Target, an HTH cro/C1-type domain-containing protein from Clostridium neonatale: MSIGDNIKKYRKLNKLTQKELGEKIGKKAITVRQYESGYIEPPTSVLIKIGEVLNVPTEKLINDSGSEISLPPVTSETAKLVEKALGIVDIEYTQEEKEALALTDALDILLKRNGYDISSFTASEADLIIKNIENMVTIMANLKEKK
Starting binder, a 94-residue minibinder: SEMLERVLKEIKSKINFLFKIVNKGLMSEEEADKYLDALEFLEDFVKSLLQSGSTAFEERSKQYLEAFENVFKEKHPELWEYYERLKKEKAKAQ

Folding the sequences together gives this model.
């Protein structure tokens, strides 16, 4: 992962906005955006300060640990955030889209009931869980047909 | 998904362009922050779809990008022309 990707990762883990991180390191929000996107590279002194604010060793910000940035699955909530940011209202989803959102929204409920936040899961992990549920449904349906 | 990869590339191109025009003083940071918020949300949306391998939202992602482009073209036609020229110049250099 790039330095910018690592900054974004640890900023989100610390539940800070780009503006809030900027305030803590003496930089504007757009400068933080530029660091995270890789448009500019933070000077070493700034990178050290970022590490101090995020409680992360500078080495972790510099080194590619081989971990990809994990993004949570798309839910109705995340789709609404995109639409709000774009100023879009009253979207008509296709049936396929409605079904995909219904599955991830249902998973969100199941995870919450078991003490987990869906945002702590990757989109790949969520997909795997849903596929396993679908396999269990197929197994149970086949057992009913034998009757 | 080839479509989602193309959409992602277009999003990143526009993010970099917004940084460029702010640095040149052609757009205020406040106005650019609104566009950058939208593009960054869309970027994460598309990346999540790529990580899951989902195809359900491929056309939707393209429509979201087109909605952004239509708003930007309408509000900033001269900046959009500048963006298109820079894209053509980059393509020729390759």
């Amino acid at each position: 992962m790039s330095i910018g990707d690592n900054i974004k990762k640890y900023r989100k883990l610390n539940k800070l906005t780009q503006k809030e991180l900027g305030e803590k390191i003496g930089k504007k929000a757009i400068t933080v955006r530029q660091y995270e996107s890789g448009y500019i590279e933070p000077p070493t002194s700034v990178l050290i300060k970022i590490g101090e604010v995020l409680n992360v060793p500078t080495e972790k910000l510099i080194n590619d640990s081989g971990s990809e940035i994990s993004l949570p699955p798309v839910t109705s909530e995340t789709a609404k955030l995109v639409e709000k940011a774009l100023g879009i209202v009253d979207i008509e989803y296709t049936q396929e889209e409605k079904e995909a959102l219904a599955l991830t929204d249902a998973l969100d409920i199941l995870l919450k009931r078991n003490g987990y936040d869906i945002s702590s899961f990757t989109a790949s992990e969520a997909d795997l869980i849903i596929k396993n549920i679908e396999n269990m449904v197929t197994i149970m349906a086949n057992l009913k047909e034998k009757k | 998904s080839e479509m989602l990869e193309r959409v992602l590339k277009e999003i990143k191109s526009k993010i970099n362009f917004l940084f460029k025009i702010v640095n040149k003083g052609l757009m205020s940071e406040e106005e650019a922050d609104k566009y950058l918020d939208a593009l960054e949300f869309l970027e994460d949306f598309v990346k999540s779809l790529l990580q899951s391998g989902s195809t359900a939202f491929e056309e939707r992602s393209k429509q979201y990008l087109e909605a952004f482009e239509n708003v930007f073209k309408e509000k900033h036609p001269e900046l959009w022309e500048y963006y298109e020229r820079l894209k053509k110049e980059k393509a020729k250099a390759q």

Domains of this family typically bind DNA. Every structure and every outcome below is a computer prediction; nothing here was measured in a lab.

The site on the target has three parts. One is a patch around Ile30, Arg33, Gln34, Ser37 and Tyr39. Next to it is a greasy strip from Leu81 to Ile88, flanked by the loop Ile69 to Val74 and by Lys8 and Lys12. The third is a stretch from Ile91 to Leu101 that includes the acidic Glu96 and Glu97. The binder is a three-helix protein: helix 1 faces the first patch, helix 2 runs across the middle, and helix 3 and the loop before it cover the rest. Each design below changes the running best and is compared with it.

### Leu49Tyr + Phe68Val

Leu49Tyr + Phe68Val was predicted to make binding weaker, so the starting binder stayed the running best. Leu49 (helix 2) touched target Val74, and Tyr49 still did. Phe68 (helix 3) lay against target Leu86, as did the smaller Val68. Nearby, binder Ala38 and Phe41 lost their contacts with target Ala85. My inference is that the new side chains fit less snugly, but the pair can't be split.

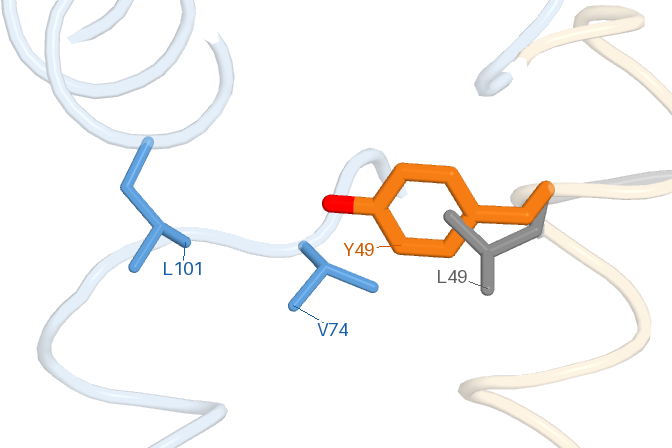
Close-up of Leu49Tyr, old side chain gray, new one orange, with target residues Val74 and Leu101 in blue. These views use one predicted model apiece and draw its polar contacts as dashes; a bond that most other predictions lack is treated as absent in the text.

### Val22Leu + Ala38Pro

The predicted affinity flag for Val22Leu + Ala38Pro read flat, and the running best was kept. Leu22 (helix 1) touched target Ile30 just as Val22 had. In helix 2, Pro38 kept Ala38's contact with target Ala85 and added Leu86. Binder Glu29 lost its salt bridge to target Lys28, so the small gain may have been offset.

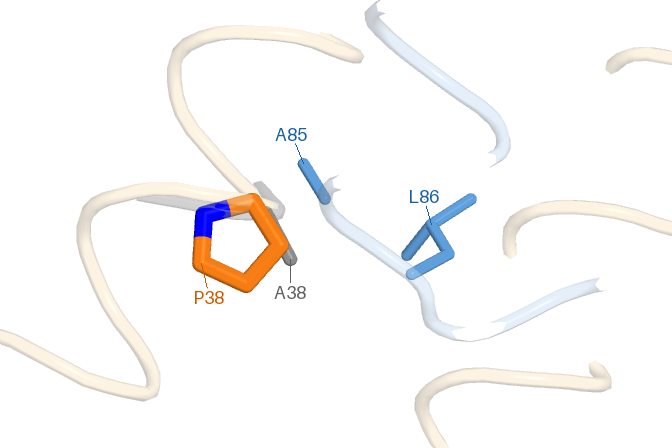
Close-up of Ala38Pro with target residues Ala85 and Leu86.

### Asp37Trp + Phe57Trp

When you put Asp37Trp + Phe57Trp into the binder, predicted affinity for the target fell, and the running best didn't change. Asp37 (helix 2) had paired with target Arg33; Trp37 sat against Ala85 instead. Trp57, in the loop before helix 3, kept Phe57's contacts with Glu97 and Leu101 and added Val74 and Tyr93. The extra contact didn't pay off overall, perhaps because a negative charge facing Arg33 was gone.

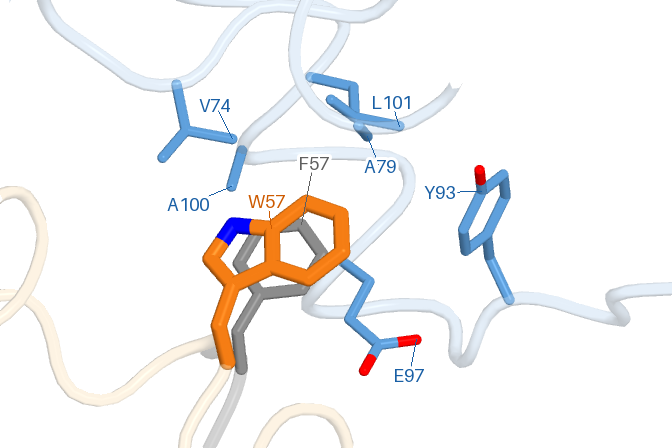
Close-up of Phe57Trp with target residues Val74, Ala79, Tyr93, Glu97, Ala100 and Leu101.

### Phe19Trp + Gln51Tyr

Binding-wise, the Phe19Trp + Gln51Tyr variant was predicted to be impaired, so it was dropped. Phe19 (helix 1) touched target Ile30, Arg33, Gln34, Ser37 and Tyr39; the bulkier Trp19 lost Ser37. In helix 2, the Gln51 side chain had hydrogen-bonded to the backbone of target Ile69 and Leu71. Tyr51 merely rested on Ile69, though its own backbone kept the bond to Ser124. Lost polar contacts are a plausible cause, but either mutation could be to blame.

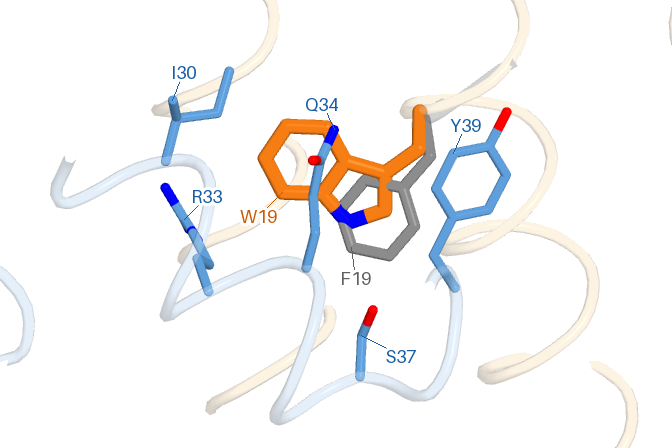
Close-up of Phe19Trp with target residues Ile30, Arg33, Gln34, Ser37 and Tyr39.

### Asp33Asn + Gln51Thr

Once Asp33Asn + Gln51Thr was introduced, the binder became a weaker one by prediction, and the running best stood. Both sites are in helix 2. Asp33 had a salt bridge with target Arg33; Asn33 kept only a hydrogen bond. Thr51 lost the side-chain bonds to the backbone of Ile69 and Leu71, keeping just the backbone bond to Ser124. The likely reading is that a charge and some polar reach were both lost.

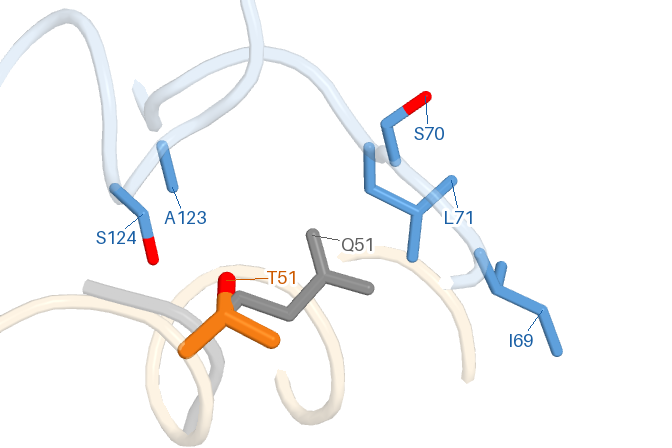
Close-up of Gln51Thr with target residues Ile69, Ser70, Leu71, Ala123 and Ser124.

### Leu42Phe + Ser52Val

The predicted binding call for Leu42Phe + Ser52Val against the target was no change, and the running best carried on. In helix 2, Phe42 touched target Val82 as Leu42 had, while Val52 kept Ser52's contact with Ala123 and added Asp127. Neighboring Phe41 lost Val82 and Ala85, which may have cancelled the gain.

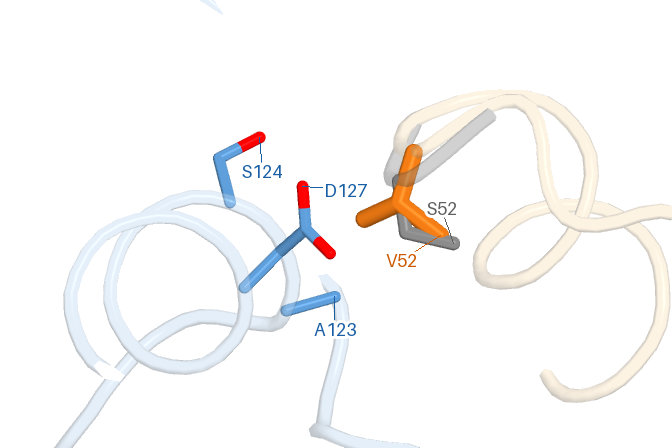
Close-up of Ser52Val with target residues Ala123, Ser124 and Asp127.

### Asn23Asp + Ala67His

Asn23Asp + Ala67His was predicted to make binding stronger, and both mutations were carried forward. Asn23 (helix 1) had hydrogen-bonded to target Gln34; Asp23 only grazed Gln34 and Tyr39. In helix 3, Ala67 had touched just Ile88. His67 reached Leu86 as well and hydrogen-bonded to its backbone. The contacts point to His67, a larger polar side chain, as the likelier source of the gain, but the two weren't tested apart.

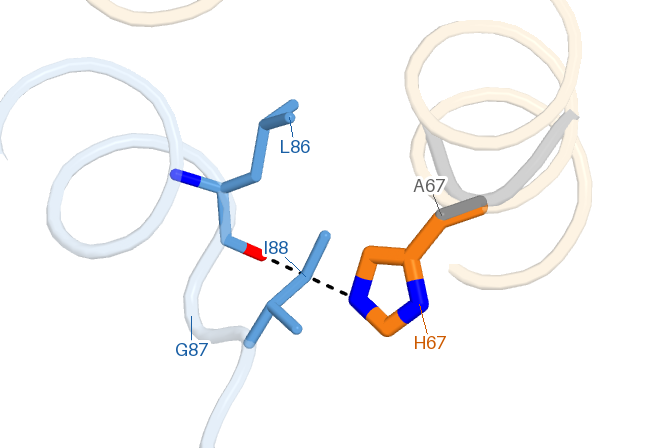
Close-up of Ala67His with target residues Leu86, Gly87 and Ile88.

### Lys20Tyr + Glu29Tyr

The predicted affinity flag for Lys20Tyr + Glu29Tyr was flat, so the running best, now with Asp23 and His67, held. Tyr20 (helix 1) settled against target Tyr39, which Lys20 had only brushed. At the start of helix 2, Tyr29 gave up Glu29's salt bridge with Lys28 but kept Ile30 and hydrogen-bonded to Arg33. It looks like an even trade of charge for aromatic contact.

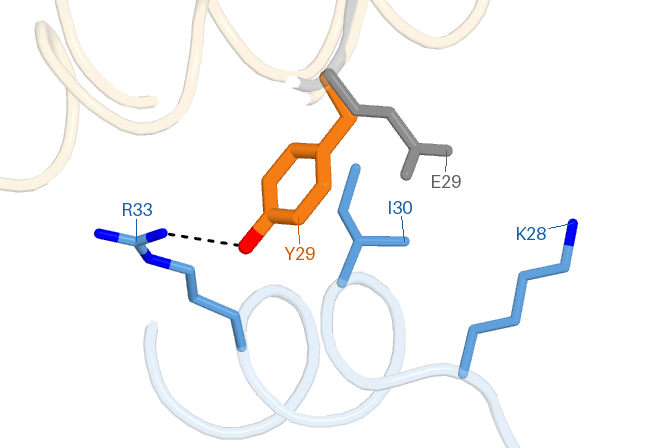
Close-up of Glu29Tyr with target residues Lys28, Ile30 and Arg33.

### Leu36Glu + Tyr64Ile

When you put Leu36Glu + Tyr64Ile into the binder, predicted affinity for the target fell a long way, and the running best stayed. Leu36 (helix 2) had covered target Ile30 and Arg33. Tyr64 (helix 3) had touched Val82, Glu83, Leu86 and Ile88, with a hydrogen bond to Glu83. The model couldn't place this variant on the target with any confidence, so there are no new contacts to read. Putting a charge where Leu36 met Ile30 probably hurt.

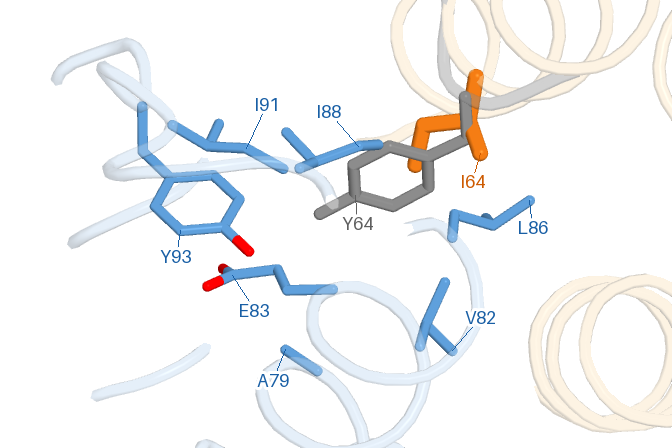
Close-up of Tyr64Ile with target residues Ala79, Val82, Glu83, Leu86, Ile88, Ile91 and Tyr93.

### Arg60His + Tyr64Lys

Binding-wise, the Arg60His + Tyr64Lys variant was predicted to be severely impaired, and it went no further. Both sites are in helix 3. Arg60 had a salt bridge with target Glu97 and a hydrogen bond to the backbone of Glu92; His60 only leaned on Tyr93 and Glu97. Lys64 kept Val82 and Leu86 but lost Glu83 and Ile88. Losing a salt bridge and an aromatic ring together plausibly explains the size of the drop.

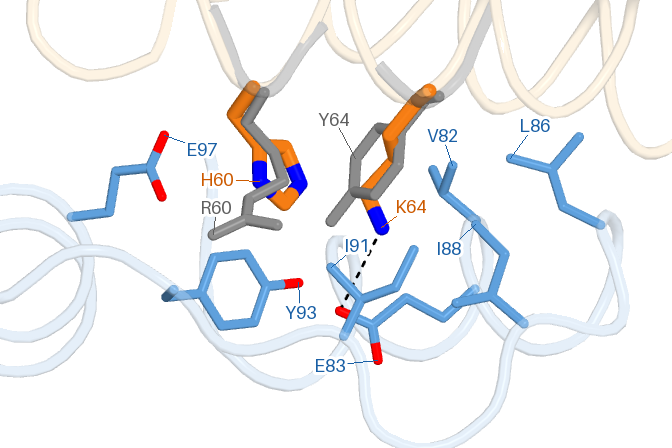
Close-up of Arg60His and Tyr64Lys with target residues Val82, Glu83, Leu86, Ile88, Ile91, Tyr93 and Glu97.

### Phe19Lys + Ala38Val

Once Phe19Lys + Ala38Val was introduced, the binder was predicted to become a weaker one, leaving the running best in place. Lys19 only grazed target Ser37, so nearly all of Phe19's contacts went. Val38 kept Ala85 and added Leu86. The probable culprit is Lys19, a flexible charge in place of an aromatic ring, and beside target Arg33 at that.

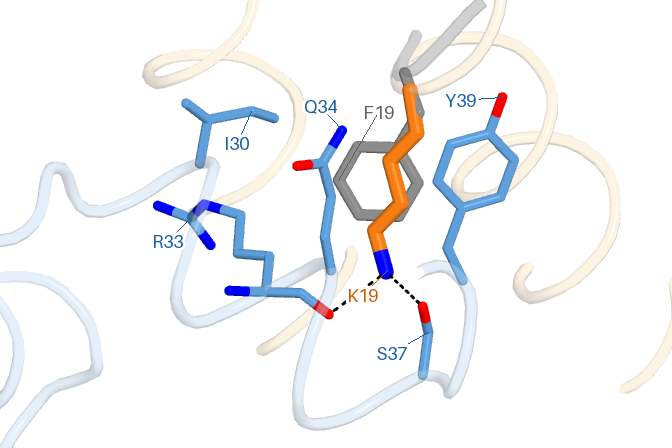
Close-up of Phe19Lys with target residues Ile30, Arg33, Gln34, Ser37 and Tyr39.

### Phe19His + Leu36Arg

The predicted binding call for Phe19His + Leu36Arg was a loss, and the running best was retained. His19 touched only target Arg33, with a hydrogen bond to it. Arg36 replaced Leu36's greasy contact with a positive charge close to that same Arg33. Repulsion there, plus the lost contact with Ile30, would fit the result.

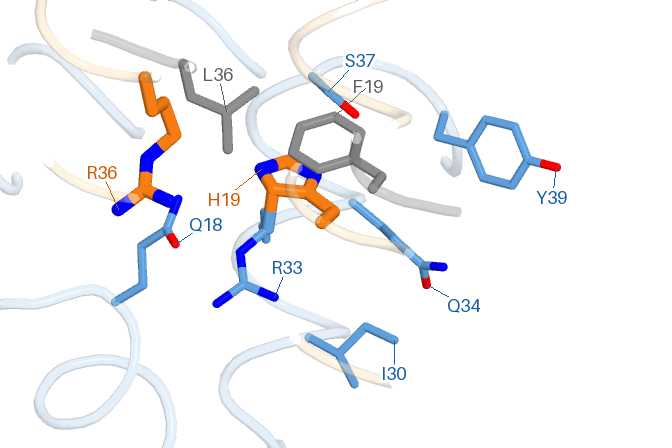
Close-up of Phe19His and Leu36Arg with target residues Gln18, Ile30, Arg33, Gln34, Ser37 and Tyr39.

### Asp23Met + Gln51Glu

Asp23Met + Gln51Glu was predicted to make binding no different, so Asp23 and Gln51 stayed. Met23 still only brushed target Gln34. Glu51 lost Gln51's side-chain bond to the backbone of Ile69, but it gained contacts with Ala123 and Ser124, including a hydrogen bond to Ser124. One polar contact seems to have stood in for another.

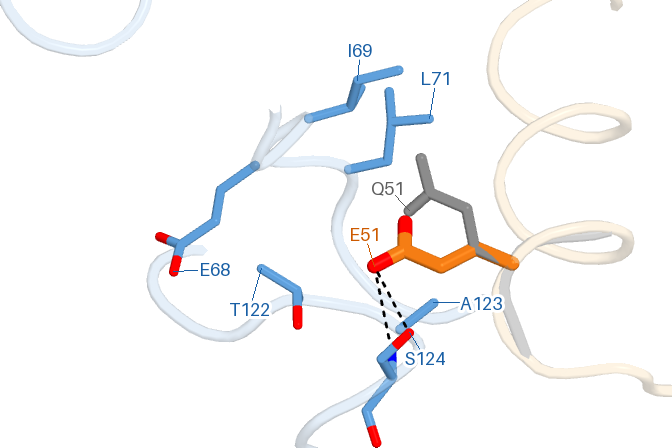
Close-up of Gln51Glu with target residues Glu68, Ile69, Leu71, Thr122, Ala123 and Ser124.

### Phe41Leu + Asp44Leu

The flag for predicted affinity on Phe41Leu + Asp44Leu came back flat, and neither mutation was kept. In helix 2, Phe41 had rested on target Leu81, Val82 and Ala85, which Leu41 only skimmed. Asp44 had salt bridges with Lys8 and Lys12; Leu44 touched Pro72 instead. On paper that is a net loss of contact, so the contacts don't explain the flat result.

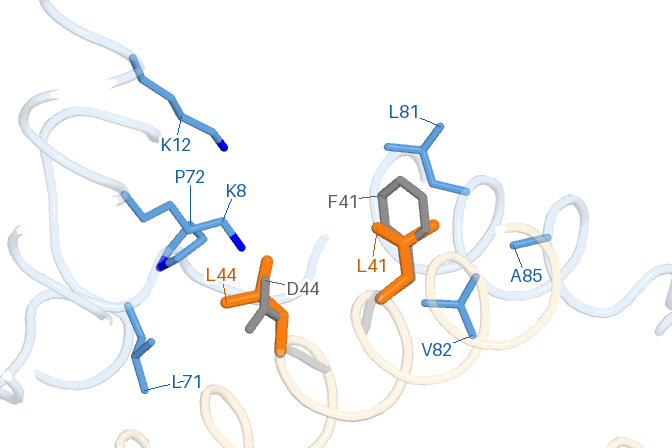
Close-up of Phe41Leu and Asp44Leu with target residues Lys8, Lys12, Leu71, Pro72, Leu81, Val82 and Ala85.

### Phe41Leu + Phe57Met

When you put Phe41Leu + Phe57Met into the binder, predicted affinity for the target rose, and both mutations joined the running best. Leu41 again only skimmed Leu81, Val82 and Ala85. Met57 kept Phe57's contacts with Glu97 and Leu101, and nearby Arg60 picked up Ile91. Perhaps the slimmer, flexible Met57 let its surroundings settle better, but the contacts barely show why, and the credit can't be divided.

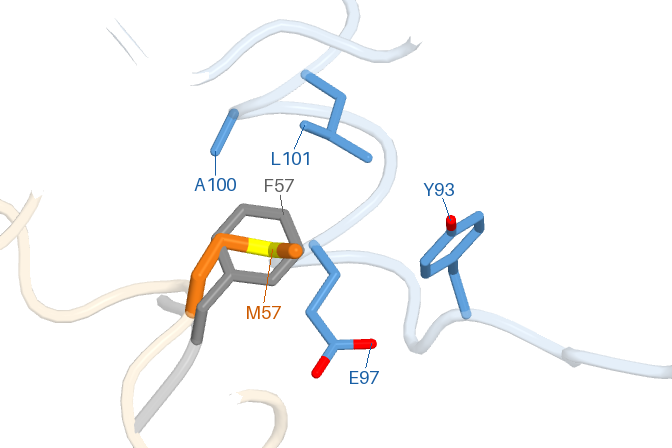
Close-up of Phe57Met with target residues Tyr93, Glu97, Ala100 and Leu101.

### Phe19Tyr + Glu40Asn

Binding-wise, the Phe19Tyr + Glu40Asn variant was predicted to be far worse, so it was set aside. Tyr19 kept most of Phe19's contacts and hydrogen-bonded to the backbone of target Arg33, but lost Ile30. In helix 2, Asn40 kept Glu40's hydrogen bond to Gln18 and lost the salt bridge with Arg33. Losing that charge pair may be a large part of it, though Tyr19 isn't cleared.

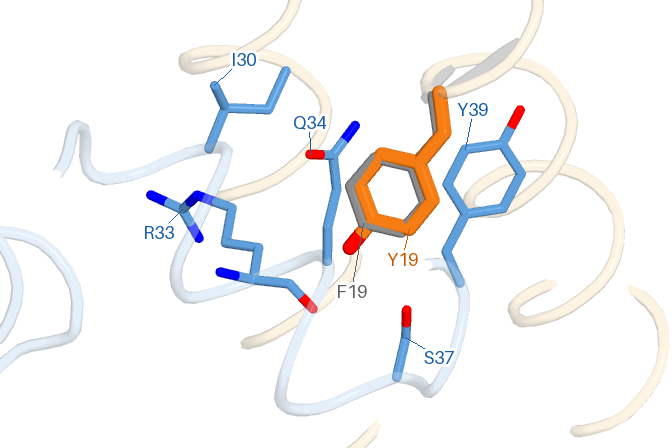
Close-up of Phe19Tyr with target residues Ile30, Arg33, Gln34, Ser37 and Tyr39.

### Phe19Asn + Leu36Gln

Once Phe19Asn + Leu36Gln was introduced, the binder became, by prediction, a weaker one, and the running best stood. Asn19 touched target Gln34 and Tyr39 and hydrogen-bonded to Ser37, but lost Ile30 and Arg33. Gln36 kept Arg33 and also lost Ile30. Two polar side chains probably make poor partners for a greasy Ile30.

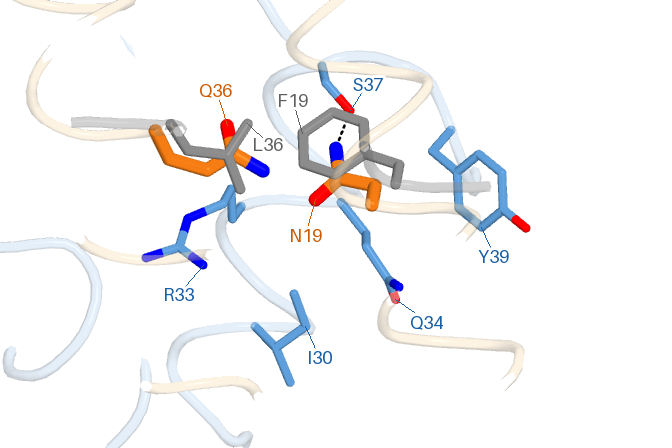
Close-up of Phe19Asn and Leu36Gln with target residues Ile30, Arg33, Gln34, Ser37 and Tyr39.

### Where it ended up

The overall best was the running best with Asn23Asp, Ala67His, Phe41Leu and Phe57Met, predicted to bind far better than the starting binder.

Final binder: SEMLERVLKEIKSKINFLFKIVDKGLMSEEEADKYLDALELLEDFVKSLLQSGSTAMEERSKQYLEHFENVFKEKHPELWEYYERLKKEKAKAQ

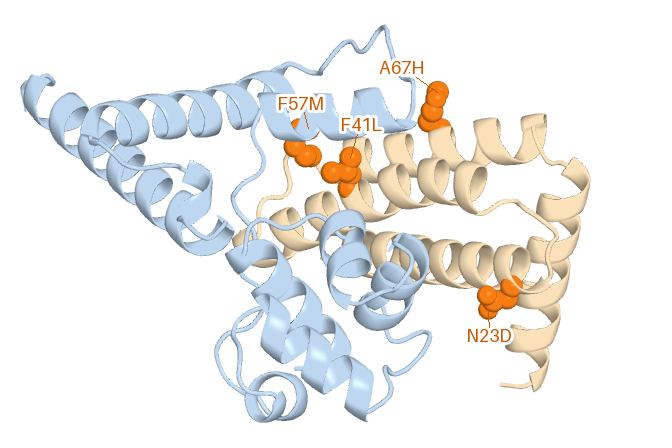
The whole final complex, target pale blue and binder pale orange, with the side chains that differ from the start as orange spheres.

### What this target wants from a binder

The predictions favor a greasy anchor on the Ile30 to Tyr39 patch: Phe19 and Leu36. Trp, Lys, His, Tyr and Asn at 19 all came out weaker, as did Glu, Arg and Gln at 36, though always alongside another mutation. Around target Arg33, they favor acids at 33, 37 and 40; each replacement there was in a weaker design, again never alone.

On helix 3, keep Tyr64 against Val82 to Ile88 and Arg60 against Glu97. Both designs that changed Tyr64 fell far, but each had a second mutation. His67 and Met57 belong to the designs that gained, with credit shared with Asp23 and Leu41.

Other positions look more forgiving: 22, 29, 42, 44 and 52 each took a change at no predicted cost. Position 51 seems to want a polar side chain that finds a partner: Glu was tolerated, while Tyr and Thr were in weaker designs.

What to avoid, as far as these predictions go, is positive charge near Arg33, polar or charged side chains facing Ile30, and swaps that add bulk while giving up a salt bridge.